Nanobody design against an ASCH domain-containing protein from Pseudorhodobacter

Target sequence: MDFELEIGEFYTCEQDGFEPVVIWLGRVDSADDIGGVAAEPVLSLMIRGQGEGSALIEMAPFWQGVVMTSEFLDADAFYVDEATFEDNYHTWRSAYDQGHAFPWTMTPNEVYAQMLDVMEAGDDD

Starting nanobody, numbered sequentially along the chain: QLQLVESGGGLVQAGGSMRLSCAASRNIRRYDMGWHRQAPGKQRELVAKIEGTTPTYADSVKGRFTISRDNTKNTVYLQMNSLKVEDTAVYYCAAYYPEFIVSYWGQGTQVTVSS

The two are predicted to dock like this:
């Protein structure tokens, strides 16, 4: 369990076989708050690739166990639209409470790569 | 990835007009496009968004600003008329992918409206 993660801070996530990403931690839902019998904490993140023109995932919720950080960044790595993040979080949380949405079980790096693949395939249309 | 480069900003007198352009590095047909602005000491705010061919505007700019897109040129425009001093800000182009909550952002262009 990674107890040094702080809401509002930026971290790198590095995973063999995947492009590195930078995450911003916007919300932590404790196991008690998120509910369920086997619930663990949920970390809701923004995720950006590196380099000019990289996509920004505005909000994505993850089970804590799949969020593996490499380095704390003591500087803002990208623009954070907190209002947009909160709107997206509340939309997801409402669906989660109704059993219609779930946190990701893939890592931030894997989710980022998958989204890029889908978007790039669509660009050929 | 998708690079967005804004141009057309500068100094203009109140009551004047200015047209901003946003050049995208790839096809933007599948994206919703928007303009945001950030005045000094304020939070960035949505100014205009175009989903397909349907524009929407912030109340503060309705009737004065027009967003448009030319998908054959991968370019988005913001026509700004009847400019006011309070329109002074850095203007950012944004692209949104509708199926995911994913965005791309430009680096911004300064618009300064003098009285």
């Amino acid at each position: 369990m990674d107890f040094e993660l702080e809401i509002g801070e930026f971290y790198t996530c590095e995973q063999d076989g995947f492009e590195p990403v930078v995450i911003w931690l916007g919300r932590v839902d404790s196991a008690d708050d998120i509910g369920g019998v086997a619930a663990e904490p949920v970390l809701s993140l923004m995720i950006r690739g590196q380099g000019e023109g990289s996509a920004l995932i505005e909000m994505a919720p993850f089970w804590q166990g799949v969020v593996m950080t490499s380095e704390f960044l003591d500087a803002d790595a990208f623009y954070v639209d907190e209002a947009t993040f909160e709107d997206n979080y509340h939309t997801w949380r409402s669906a989660y409470d109704q059993g219609h949405a779930f946190p990701w079980t893939m890592t931030p790096n894997e989710v980022y790569a998958q989204m890029l693949d889908v978007m790039e395939a669509g660009d050929d249309d | 990835q998708l690079q967005l480069v804004e141009s057309g900003g500068g100094l203009v007198q109140a009551g004047g007009s200015m047209r901003l352009s946003c050049a995208a590095s790839r096809n933007i047909r599948r994206y919703d496009m928007g303009w945001h602005r950030q005045a000094p000491g304020k939070q960035r705010e949505l100014v205009a968004k175009i989903e397909g061919t349907t524009p929407t505007y912030a109340d503060s700019v309705k009737g004065r600003f027009t967003i448009s897109r030319d998908n054959t040129k991968n370019t988005v425009y913001l026509q700004m008329n009847s400019l006011k001093v309070e329109d002074t800000a850095v203007y950012y182009c944004a692209a949104y992918y509708p199926e995911f909550i994913v965005s791309y952002w430009g680096q911004g262009t300064q618009v300064t409206v003098s009285s």

Every structure and outcome here reflects how a computer model sees the interface, and none was measured in a laboratory.

1. Q: The starting nanobody is the first reference. What happens when its CDR3 takes Y97A, I101L and S103G together?

A: The mutant is predicted to bind much more weakly. In the reference, Y97 rests against target M119, I101 pairs its backbone with target E58, and S103 hydrogen-bonds to target L56 and E58. The mutant cannot be placed reliably, and no single substitution can be blamed.

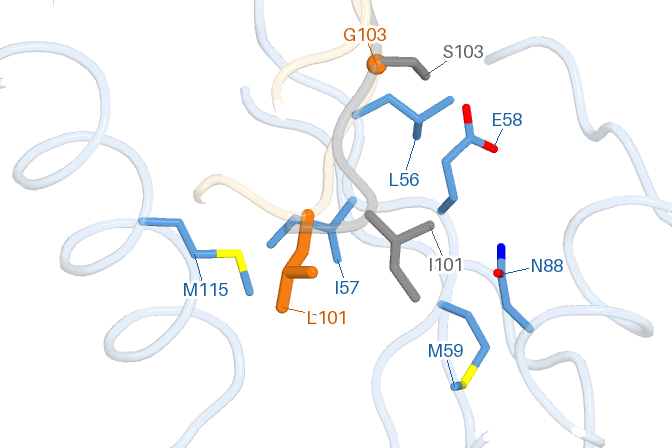
I101L and S103G overlaid on the reference pose near target L56, E58 and N88, with old side chains gray, new ones orange and target residues blue. Throughout, dashed lines are the polar contacts of just the one model drawn; some don't hold up in repeat predictions, and the text doesn't count them.

2. Q: How does the nanobody fare with E51K in CDR2 plus F100L and I101V in CDR3?

A: The modelled interaction gets stronger, and this mutant becomes the reference. L100 keeps the hydrophobic contacts with target M115 and M119 but loses V118. V101 meets target E58 and N88 as isoleucine does, and nanobody position 51 has no stable partner before or after. E51K may suit this acidic target through overall charge, but the three effects cannot be separated.

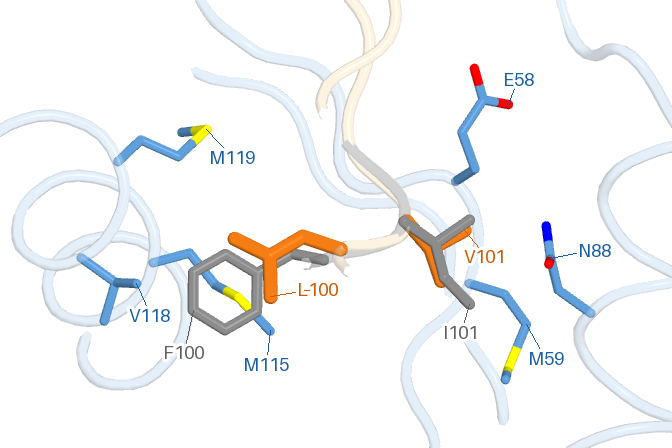
F100L and I101V beside target E58, N88, M115, V118 and M119.

3. Q: What does S103M in CDR3 do on its own?

A: Predicted binding becomes far weaker, with no dependable placement on the target. S103 pairs its backbone with target L56 and hydrogen-bonds to target E58. Methionine has no hydroxyl to offer that carboxylate and may be too long to fit beside the paired backbones.

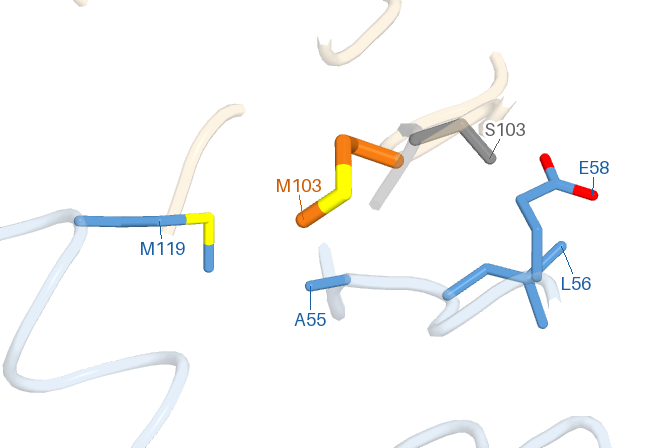
S103M overlaid on the reference pose near target A55, L56 and E58.

4. Q: What follows from combining R30D in CDR1 with V101T and S103D in CDR3?

A: This mutant is expected to bind much more weakly, and its position is uncertain. In the reference, R30 hydrogen-bonds to the backbone of target G122, while V101 and S103 both touch target E58. Repulsion from E58 and the target's acidic tail, D123 to D125, is plausible, though no substitution is tested alone.

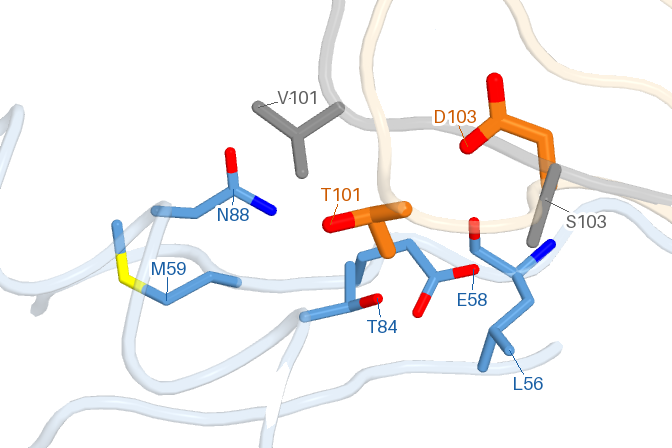
V101T and S103D on the reference pose, with target L56, E58 and N88.

5. Q: How does V101D in CDR3 compare with the reference?

A: The modelled interaction gets much weaker, and no clear binding arrangement emerges. V101 lies against target E58 and N88 and shares a backbone hydrogen bond with E58. Aspartate could in principle keep that bond, but its charge probably repels the glutamate.

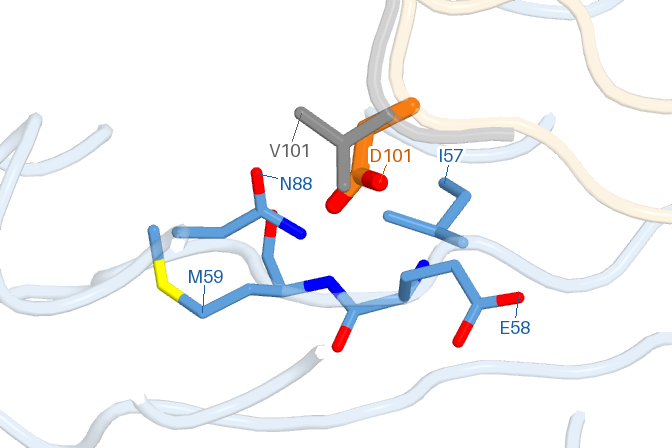
V101D superimposed on the reference pose beside target E58, M59 and N88.

6. Q: What is the effect of R30Q in CDR1?

A: The nanobody is predicted to bind far more weakly. R30 leans on target G122 and hydrogen-bonds to its backbone, whereas glutamine only grazes it. Nanobody Q1 and L2 also lose their contacts with target G53. Arginine's reach and positive charge probably suit this acidic helix end.

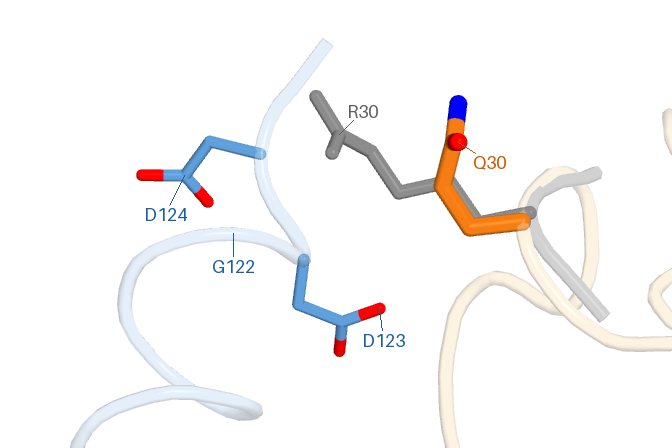
R30Q next to target G122, D123 and D124.

7. Q: What happens with Y104G, at the end of CDR3?

A: Computed binding weakens greatly, leaving no trustworthy pose. Y104 lies across target G53, S54 and A55. Glycine removes the ring that covers this loop and may also make CDR3 too flexible.

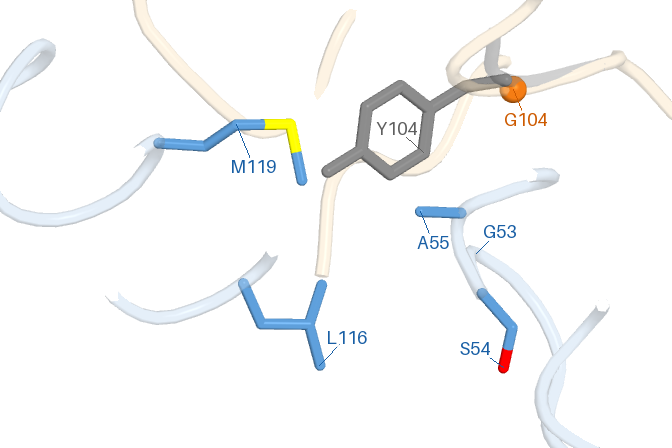
Y104G on the reference pose, with target G53, S54, A55 and M119.

8. Q: How does the CDR1 substitution R30Y fare?

A: The modelled interaction gets far weaker. Tyrosine touches and hydrogen-bonds to target D125, but arginine's hold on target G122 disappears, and nanobody Q1 loses target G53. A new bond to the tip of the tail apparently cannot make up for these losses.

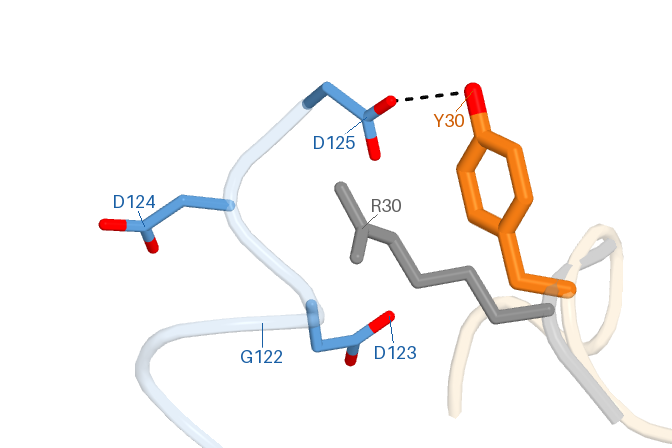
R30Y alongside target G122 through D125.

9. Q: What does R29F in CDR1 change?

A: The mutant is predicted to bind much more weakly and cannot be positioned with confidence. R29 reaches the backbone of target D125 in the starting nanobody but has no lasting contact in the reference, so contacts do not explain this. Lost attraction to the acidic tail is one possibility.

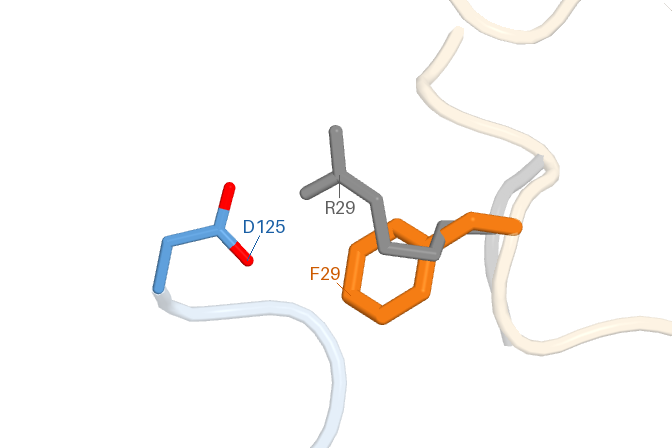
R29F overlaid on the reference pose near target D125.

10. Q: What results from Y31K in CDR1 together with Y97R and V102Y in CDR3?

A: Much weaker binding is predicted, and the pose is unreliable. In the reference, Y31 hydrogen-bonds to target D123, Y97 touches target M119, and V102 nestles among target A55, I57 and M119. Added charge or bulk may disrupt that hydrophobic cluster, but each substitution's share is unknown.

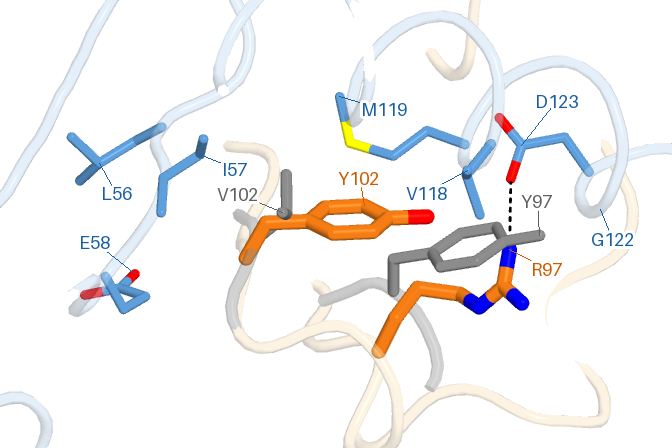
Y97R and V102Y near target I57, M119 and D123.

11. Q: How does the nanobody respond to Y31D in CDR1 with L100W and Y104N in CDR3?

A: Its modelled interaction gets much weaker, without a settled arrangement. Any of the three could be responsible. Aspartate replaces a hydrogen-bond partner of target D123 with a like charge, tryptophan may crowd target M115 and M119, and asparagine offers less surface to target G53 through A55.

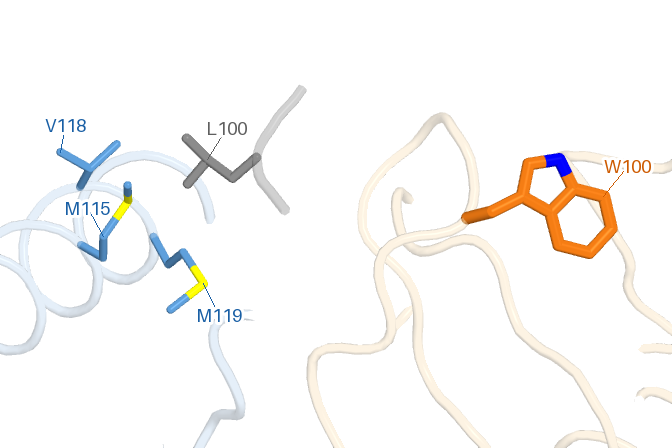
L100W on the reference pose beside target M115, V118 and M119.

12. Q: What does V102Y in CDR3 do alone?

A: The mutant is expected to bind far more weakly, and its placement is doubtful. The space valine fills between target A55, I57 and M119 is probably too small for a ring. This substitution could account for mutant 10, although that does not show the other two to be harmless.

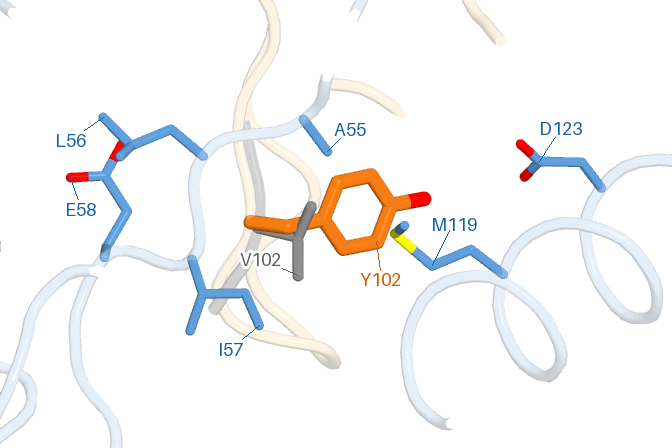
V102Y among target A55, I57 and M119.

13. Q: What is the outcome of S103N in CDR3?

A: Predicted binding is much weaker. Asparagine keeps both the backbone pairing with target L56 and a hydrogen bond to target E58, so the contacts leave the drop unexplained. The site may need a side chain as small as serine's.

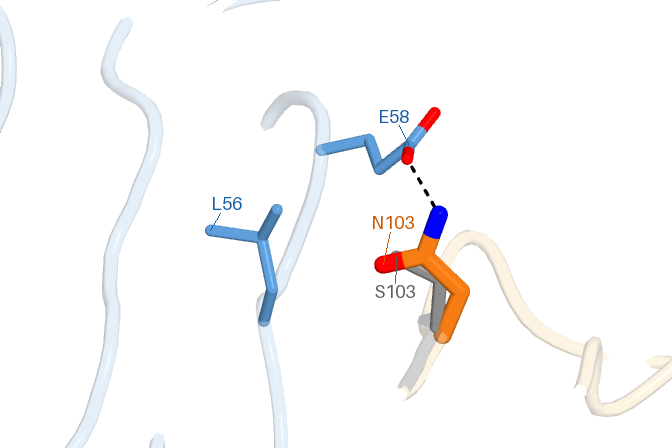
S103N with target L56 and E58.

14. Q: How does N27K in CDR1 affect the interaction?

A: The mutant is predicted to bind more tightly and becomes the reference. N27 has no regular partner, while lysine brushes target D125, and nanobody Q1 gains a hydrogen bond to target Y112. Extra positive charge near the acidic tail is a likely reason.

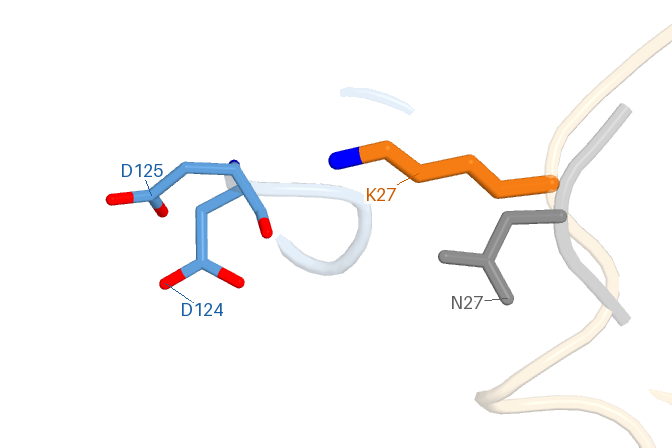
N27K near target D124 and D125.

15. Q: What happens when CDR3 takes L100I?

A: The modelled interaction gets weaker, so leucine stays. Both isomers touch target M115 and M119, and the contacts show no cause. Isoleucine branches closer to the backbone and may fit these methionines less comfortably.

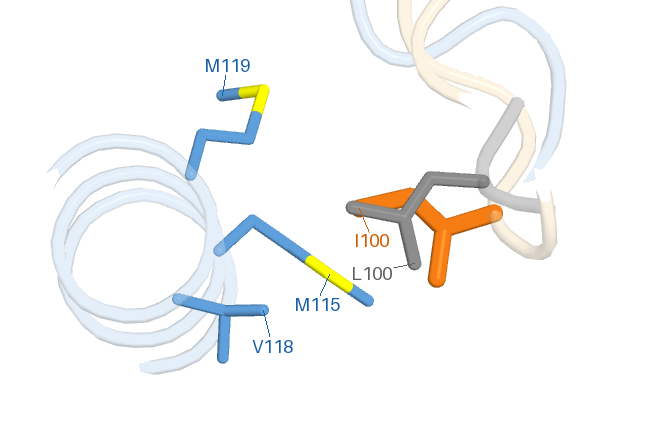
L100I against target M115, V118 and M119.

16. Q: What does V101L in CDR3 bring?

A: Tighter binding is predicted, and this mutant becomes the reference. Leucine keeps valine's backbone bond with target E58 and its contacts with target M59 and N88, perhaps filling that space more fully. The gain comes even though nanobody Q1 loses target S54 and Y112, and nanobody L2 loses its bond to target G53. This suggests that leucine here is not what weakens mutant 1 in the model.

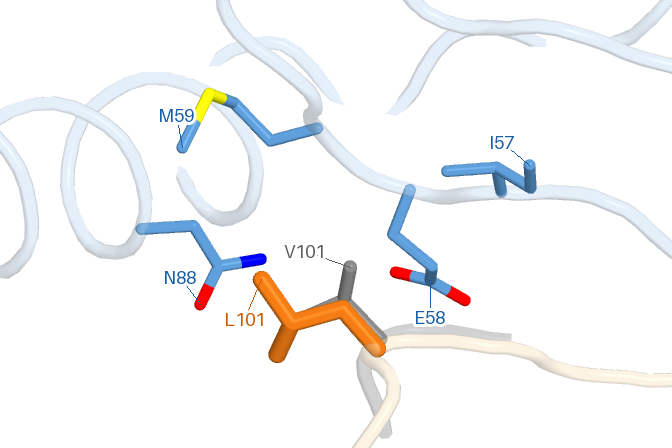
V101L beside target E58, M59 and N88.

The best design carries N27K, E51K, F100L and I101L. It has a confidently modelled interface and is predicted to bind much more tightly than the starting nanobody.

Final sequence: QLQLVESGGGLVQAGGSMRLSCAASRKIRRYDMGWHRQAPGKQRELVAKIKGTTPTYADSVKGRFTISRDNTKNTVYLQMNSLKVEDTAVYYCAAYYPELLVSYWGQGTQVTVSS

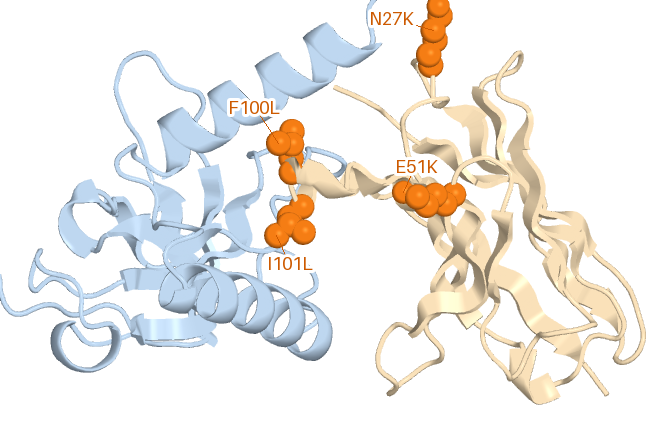
The whole final complex, with the target pale blue, the nanobody pale orange and side chains that differ from the start as orange spheres.

The predictions favor a CDR3 whose backbone pairs with target E58 and L56 through positions 101 and 103. Nanobody position 101 does best with leucine, and position 103 with small, polar serine. The surface around target M119 suits closely fitting hydrophobic side chains: leucine at nanobody position 100, compact valine at 102, and tyrosine at 104, which also covers target S54 and A55. Nanobody Y97 and Y31 touch target M119 and D123 respectively, but neither is tested alone.

The predictions also favor a positively charged CDR1 facing the target's acidic tail. In the final design, nanobody R26 and K27 form salt bridges with target D123 and D125, and nanobody R30 holds the backbone of target G122. The nanobody changes to avoid are losing arginine at 29 or 30, isoleucine at 100, an acid at 101, a bulky ring at 102, larger residues at 103, and removing the ring at 104.